# A nanobody interface on a plasmid stabilization family toxin

The surface that the binder covers runs from the target's N-terminal strand into the helix that follows it, and takes in parts of a second helix, a neighboring strand and the C-terminal region. The target is a putative plasmid stabilization system family toxin from Alphaproteobacteria, and the binder is a nanobody (VHH). Every structure and every effect on binding described here is computed rather than measured.

Target sequence: MRPFVLTRQAETALQEIARWTAETFGPRQARRYGQELIDGCTALADGRALSRPCRRLIDPALPEDLRFARVGRHFIVFIDAPDRITVVDVLHVRADLPRRLAALGDDTP

Starting nanobody sequence: DVQLVESGGGLVQAGGSLRLSCAASGFTFSEPAMYWGRQAPGKGREWVSFISRSGVLTAYASSVKGRFTISRDNAKNTLYLQMNNLKPEDTALYYCAKVRSTSLNASLSWGQGTQVTVSS

The predicted pose of the binder on its target:
Amino acid sequence: MRPFVLTRQAETALQEIARWTAETFGPRQARRYGQELIDGCTALADGRALSRPCRRLIDPALPEDLRFARVGRHFIVFIDAPDRITVVDVLHVRADLPRRLAALGDDTP
Amino acid sequence: DVQLVESGGGLVQAGGSLRLSCAASGFTFSEPAMYWGRQAPGKGREWVSFISRSGVLTAYASSVKGRFTISRDNAKNTLYLQMNNLKPEDTALYYCAKVRSTSLNASLSWGQGTQVTVSS
Repeated sequence: MRPFVLTRQAETALQEIARWTAETFGPRQARRYGQELIDGCTALADGRALSRPCRRLIDPALPEDLRFARVGRHFIVFIDAPDRITVVDVLHVRADLPRRLAALGDDTP
Repeated sequence: DVQLVESGGGLVQAGGSLRLSCAASGFTFSEPAMYWGRQAPGKGREWVSFISRSGVLTAYASSVKGRFTISRDNAKNTLYLQMNNLKPEDTALYYCAKVRSTSLNASLSWGQGTQVTVSS
């Protein structure tokens, strides 16, 4: 029963996905898909969904506890800790993962 | 300064309902997702619920799903938790929270809490 926590970058990504989905398929689909992404975060935090290590599969310079999992058309990128997961980004499955993940850790005031 | 002030706790019989409020100040309330957590006596803090910045997306711990409803009023800078069909195991100090950091080291900033006690 671990929580998930969204960073600001992850929340912004979800907002952008919702906007695009609503413009393309309407607000009902945007709500349904957004909830699917959130349900995926819940399942990952509860240990009920599979994820894969970013260090091993994407870039050995990335943090050891950084993982990703596919939900719908997006990867949920998160840090896996004993007490919670922290969702750091939500990236389209066609995104350049090495480049996008290299940018993690930037603060926006 | 960020301030989160919970209210609405109290003593209630099993099966009853309570509505908690969290008054927020010191930040732009509409920007972060908000969270509820709780801590029972002698136990660690556990997560209860999540709501997205717009209020559209929600999530719940399995122990409260179907009984509790999180909501927010961004115009009033207030977060809510409607708790129905309360059980003695829901007895805890209830806290609201927001994300403290915007990076990989994100953590939660918690309020002071409001006590909920459910008698059998």

Residues are numbered sequentially along each chain, without an antibody numbering scheme. Each mutant carries one or more swaps in the nanobody and is compared with the best design so far, from which it is made. The starting design has no reliably modelled position on the target.

## CDR3, CDR1 and the ends of the target chain

S103K probably improves binding by a wide margin. The nanobody now takes up a defined position, in which the new CDR3 lysine donates a hydrogen bond to the backbone of target D106. Lysine reaches much farther than serine, which may let the loop catch the target's C-terminal region. The swap is carried forward.

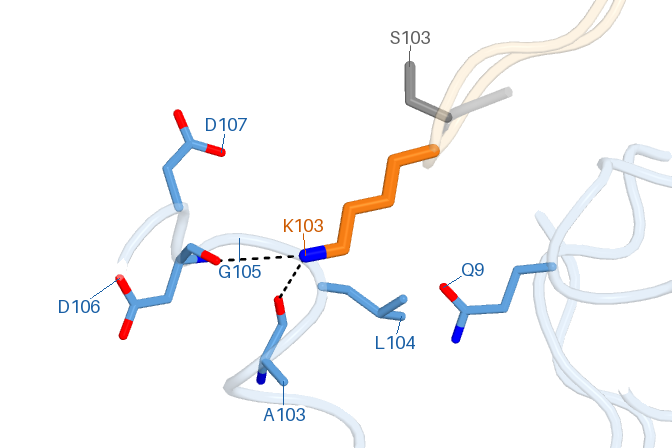
S103K is shown near target L104, G105 and D106, with the old side chain in gray, the new one in orange and target residues in blue. Throughout, dashed lines are the polar contacts of just the one model drawn; the description keeps to bonds found in a majority of the models.

For Y35A, the predicted verdict on binding is strongly unfavorable. Binder Y35, in CDR1, forms a hydrogen bond with the backbone of target F4 in the N-terminal strand. Alanine has neither the reach nor the hydroxyl for this bond, and the mutant cannot be placed reliably on the target. The tyrosine stays.

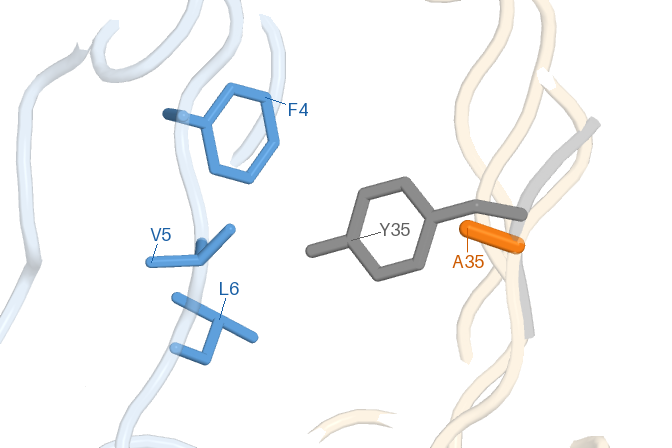
Y35A is shown beside target F4, V5 and L6.

Relative to the best design so far, Y35L+L104I greatly weakens the modelled association. Before the swaps, binder Y35 bonds to the strand, and binder L104 in CDR3 rests against target V88 and target L104. Afterwards there is no dependable model of the complex, so the damage cannot be divided between the two changes. Neither is kept.

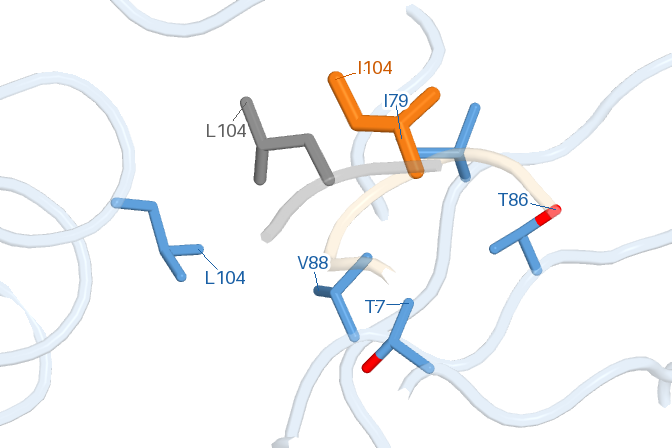
L104I is laid onto the earlier design's pose, near target T7, V88 and L104.

## CDR2 and the middle of CDR3

In models of the complex, the V56F mutant binds more favorably than the best design so far. The CDR2 valine touches only target R31, whereas phenylalanine lies against target A18, A30 and R31 and adds a hydrogen bond from its own backbone to that arginine. The broad ring plausibly covers nonpolar surface that valine cannot reach. V56F is retained alongside S103K.

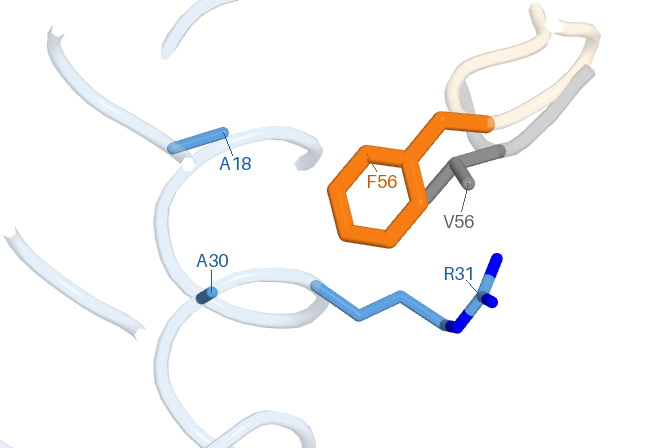
V56F is shown with target A18, A30 and R31.

For the S101K mutant, the predicted affinity declines sharply. Binder S101, in CDR3, sits against target T7 and bonds to the backbone of target R8. Lysine gives up that bond and lies against the arginine, bringing two positive charges together. Binder R53, K103 and A106 also lose contacts, which suggests that repulsion or added bulk disturbs the wider interface. Serine is kept.

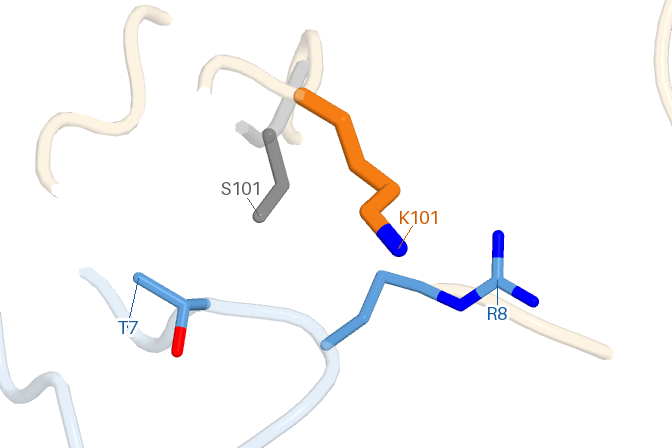
S101K is shown next to target T7 and R8.

L104I, now made alone, probably impairs binding. The binder's leucine touches both target V88 and target L104, while isoleucine keeps only the latter. The two side chains are equal in size and similarly hydrophobic, so shape is the likely cause: isoleucine branches closer to the backbone and seems less able to span both partners. The swap is dropped.

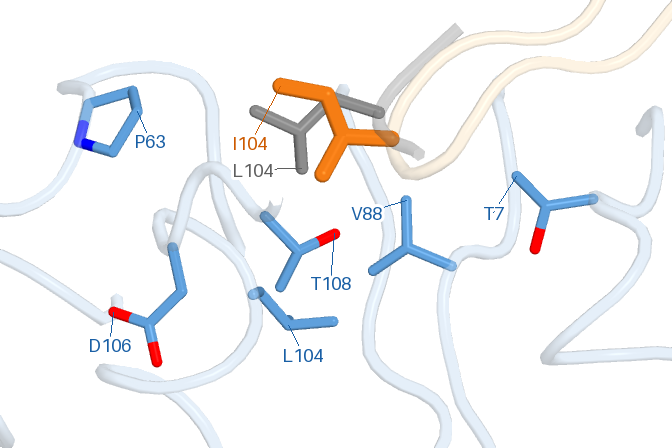
L104I is shown among target T7, V88 and L104.

With N105F, the computed verdict on binding is neutral. This CDR3 residue only grazes target T7 and T86, whether it is asparagine or phenylalanine. A large ring presumably gains little where it has so little surface to lie against, and the design keeps its asparagine.

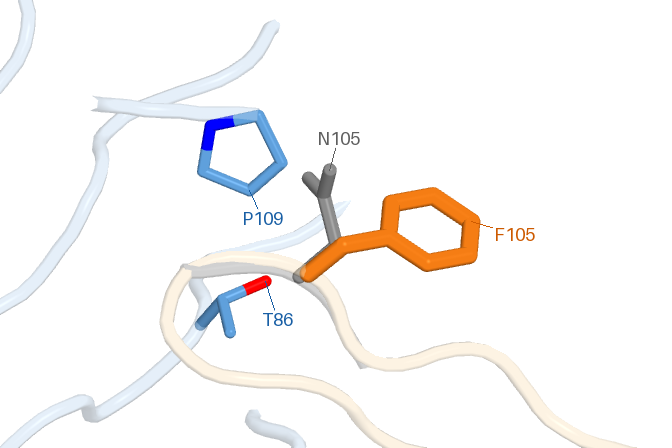
N105F is shown with target T86 and P109.

## The N-terminal strand and the surfaces around it

Compared with the best design so far, Y35L is predicted to weaken the association severely. Leucine cannot make the tyrosine's hydrogen bond to the backbone of target F4, and the nanobody no longer finds a convincing position. Since alanine fares similarly, aliphatic bulk appears to be no substitute for the hydroxyl, the aromatic ring or both. Tyrosine again stays.

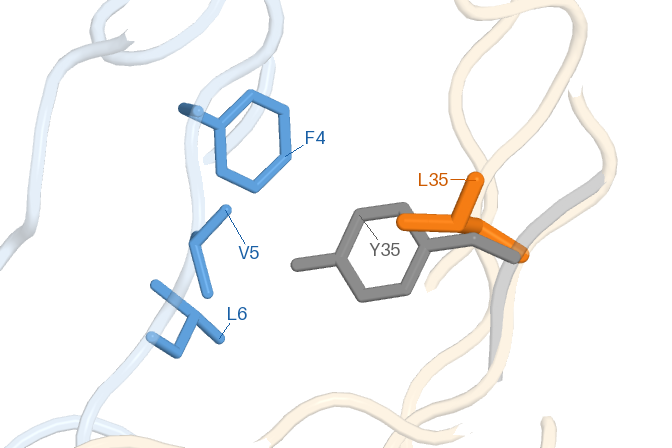
Y35L is laid onto the earlier design's pose, beside target F4, V5 and L6.

In the modelled complex, the K103S mutant binds far less favorably than the best design so far. With V56F present, binder K103 leans on target L104, whereas the restored serine merely brushes target T7, V88 and L104. The reversal supports the inference that this position needs a longer side chain, and it is not adopted.

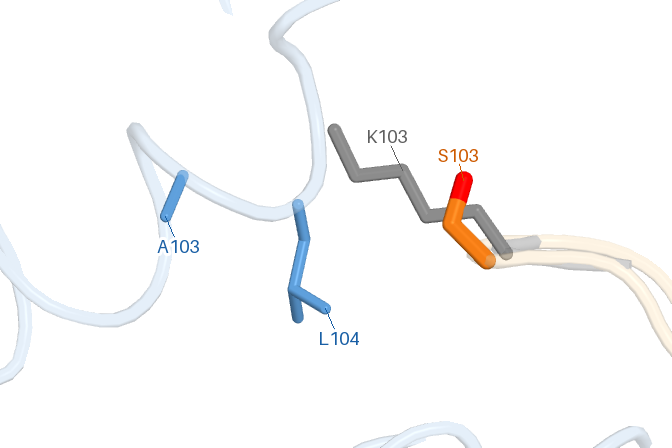
K103S is shown near target A103 and L104.

For the A106Q mutant, the expected affinity falls steeply. Binder A106, in CDR3, fits against target V5 and T7 while its backbone forms a hydrogen bond with target R84. The glutamine mutant has no trustworthy placement. The loop probably lies too close to the strand here to admit a long polar side chain, and alanine remains.

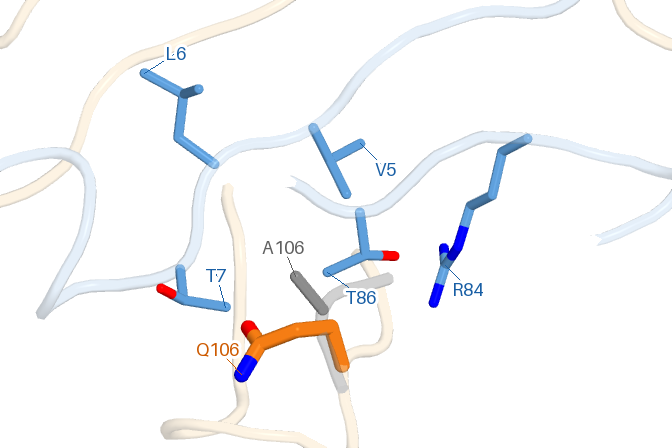
A106Q is shown with target V5, T7 and R84.

L57N probably impairs binding severely. Binder L57, in CDR2, covers target G34 and I38, one turn apart on a helix. Glycine leaves room on a helix face, and a leucine can fill it while meeting the nearby isoleucine. Asparagine is of similar size but polar, which may explain why the mutant lacks a well-defined binding position. The swap is discarded.

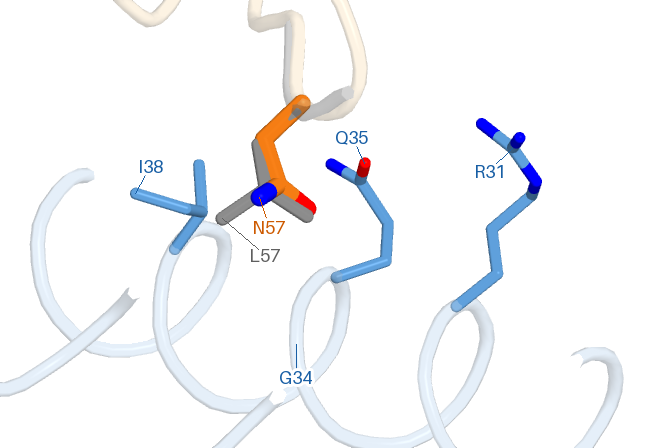
L57N is laid onto the earlier design's pose, against target G34, Q35 and I38.

For S101L+L104F, the predicted verdict is very unfavorable. Leucine at binder position 101 still touches target T7 but cannot bond to the backbone of target R8. Phenylalanine at position 104 leaves target V88 and L104 for target T108. Binder A59 and V99 also lose their contacts with the strand, and binder K103 its contact with target L104. Either enlargement could be responsible, and both are set aside.

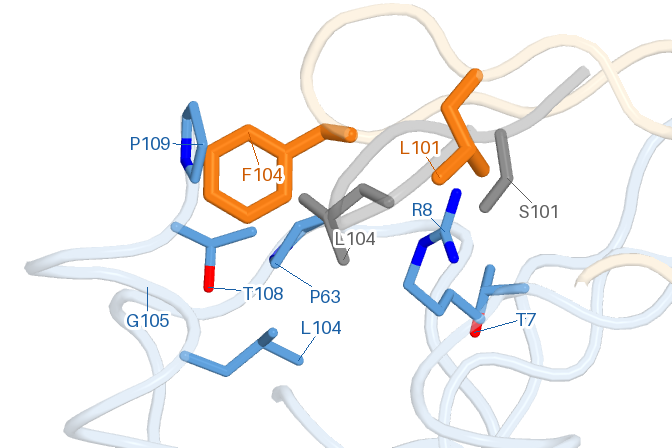
S101L+L104F is shown with target T7, R8, L104 and T108.

Relative to the best design so far, L104T greatly weakens the computed association. Threonine still meets target L104, and it touches and hydrogen bonds to target D107, but it no longer reaches target V88. Nearby, binder T102 and K103 gain backbone hydrogen bonds, while that lysine loses its packing against target L104. The new polar contacts apparently fail to repay the lost nonpolar ones, so leucine stays.

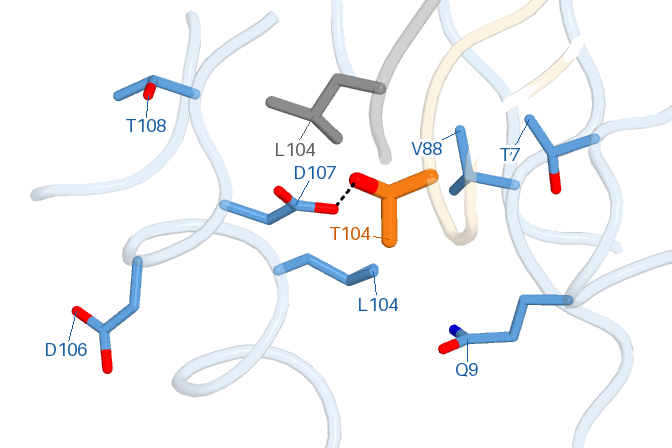
L104T is shown among target V88, L104 and D107.

When modelled with the target, the F56H+L108Q mutant binds much less favorably than the best design so far. Binder F56 had covered target A18, A30 and R31, and binder L108, in CDR3, had rested on target V5. Both replacements are more polar and may suit these patches poorly. The mutant yields no reliable complex and the two effects cannot be separated; neither swap is kept.

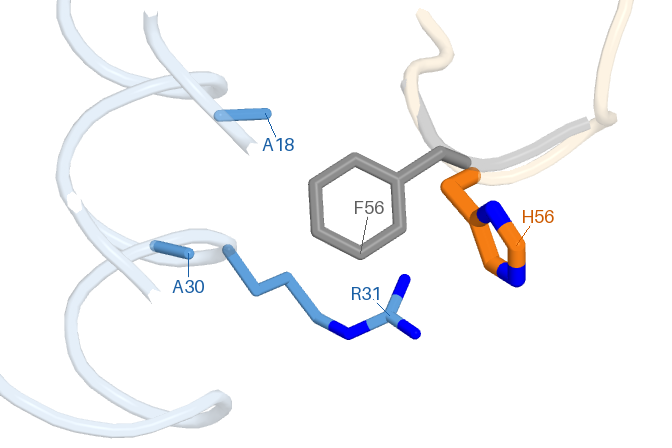
F56H is laid onto the earlier design's pose, near target A18, A30 and R31.

## CDR1 and CDR3 around the first helix

For the A33N+K103W mutant, the predicted affinity improves. In CDR1, binder A33 had bonded to target E11 through its backbone, and asparagine now does so through its side chain. Tryptophan at position 103 leaves the lysine's contact with target L104 and lies along target R8, Q9 and T12 at the start of the first helix. It also forms hydrogen bonds with target T7 and Q9 through its backbone, and another with Q9 through its side chain.

The nanobody shifts as a whole. Binder W47 gains contact with target T42, binder L57 reaches target Q35, and binder S101 bonds to the backbone of target L6. Meanwhile binder F50 leaves target L6, and binder R53 loses its packing and backbone bond with target E11. The improvement belongs to the pair of swaps, since neither is made alone, and both are carried forward.

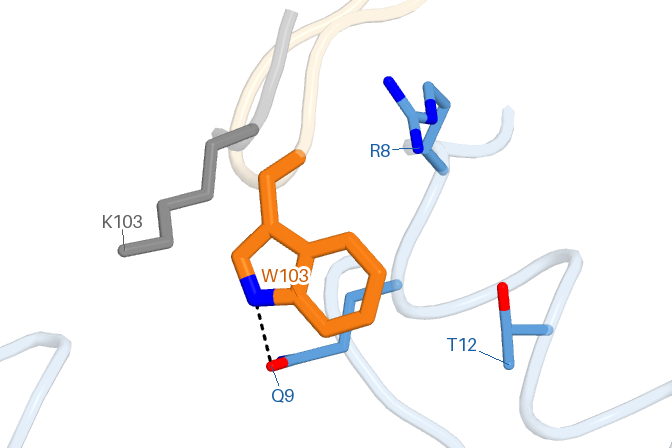
K103W is shown with target R8, Q9 and T12, the old binder being laid onto the new pose.

L104I+N105F probably impairs binding. Binder L104 rests on target L104 in the shifted arrangement, but isoleucine makes only glancing contact there, and position 105 stays at the margin with either residue. Binder S101 loses its contacts with target L6 and R8, although binder A106 gains one with target T7. The earlier single swaps point to isoleucine as the likelier cause, with the caveat that they precede the shift. The pair is dropped.

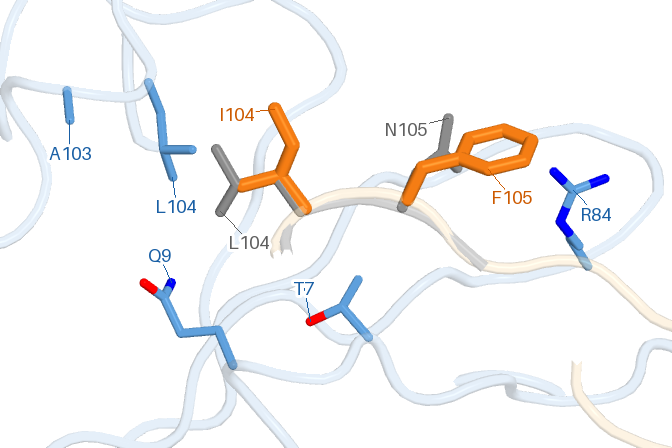
L104I+N105F is shown near target T7, R84 and L104.

Looking at W103Q, the modelled verdict on binding is unfavorable. Glutamine preserves the hydrogen bonds to target T7 and Q9 and still lies against the latter, but it does not cover target R8 or T12. Because the polar contacts survive, the comparison suggests that the broad face of the indole ring contributes in its own right. Tryptophan is retained.

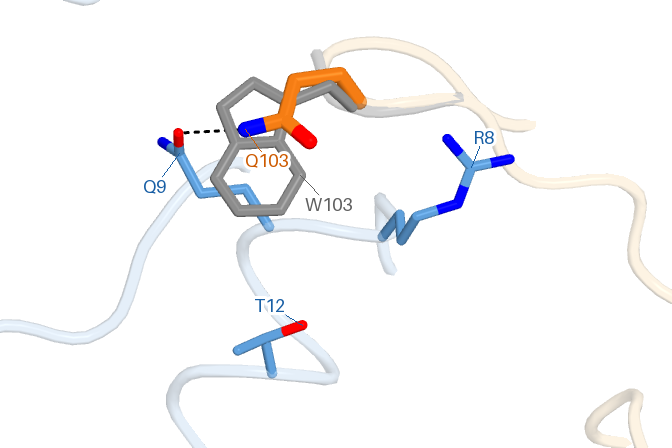
W103Q is shown beside target R8, Q9 and T12.

Against the best design so far, N33Q+L104Q is predicted to weaken the association greatly. The longer amide at binder position 33 leaves target E11 to touch target L6 and bond to its backbone. Glutamine at position 104 loses target L104 and only skims target I79 and R84. The nanobody moves, and binder F50, L57 and T58 lose contacts with target I38 or Q35. Binder R53 regains its backbone bond to target E11 but approaches the like charge of target R8. Either swap may drive this rearrangement, and neither is adopted.

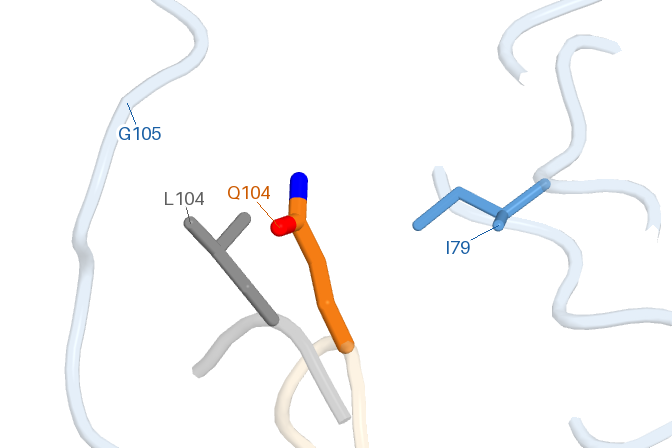
L104Q is shown with target I79 and G105, the old binder being laid onto the new pose.

## The interface as a whole

The best design overall differs from the start by A33N+V56F+S103W. It is predicted to bind far better than the starting nanobody, and its interface is modelled with confidence.

Final nanobody sequence: DVQLVESGGGLVQAGGSLRLSCAASGFTFSEPNMYWGRQAPGKGREWVSFISRSGFLTAYASSVKGRFTISRDNAKNTLYLQMNNLKPEDTALYYCAKVRSTWLNASLSWGQGTQVTVSS

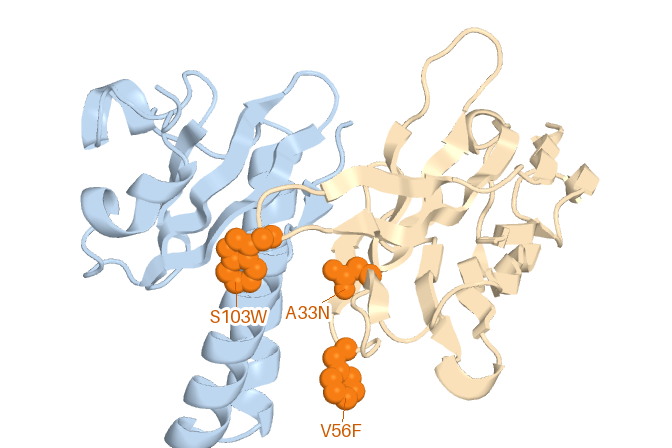
The whole final complex is shown with the target in pale blue, the binder in pale orange and the side chains that differ from the start as orange spheres.

The predictions favor a binder that follows the target's N-terminal strand closely. This calls for tyrosine at position 35 to bond to the backbone of target F4, a small hydrogen-bonding serine at 101, and a compact alanine at 106, which shares target V5 with binder L108. At the first helix they favor tryptophan at 103, together with asparagine at 33, whose partner, target E11, also forms a salt bridge with binder R53. On the flanks they favor nonpolar side chains of particular shapes: phenylalanine at 56 against target R31, leucine at 57 over target G34 and I38, and leucine at 104 against target L104.

Binder position 105 appears to offer little. The changes to avoid, on these predictions, are an aliphatic residue at 35, a polar residue at 57, positive charge or bulk at 101, a short serine at 103, a polar or β-branched residue at 104, and a long side chain at 106.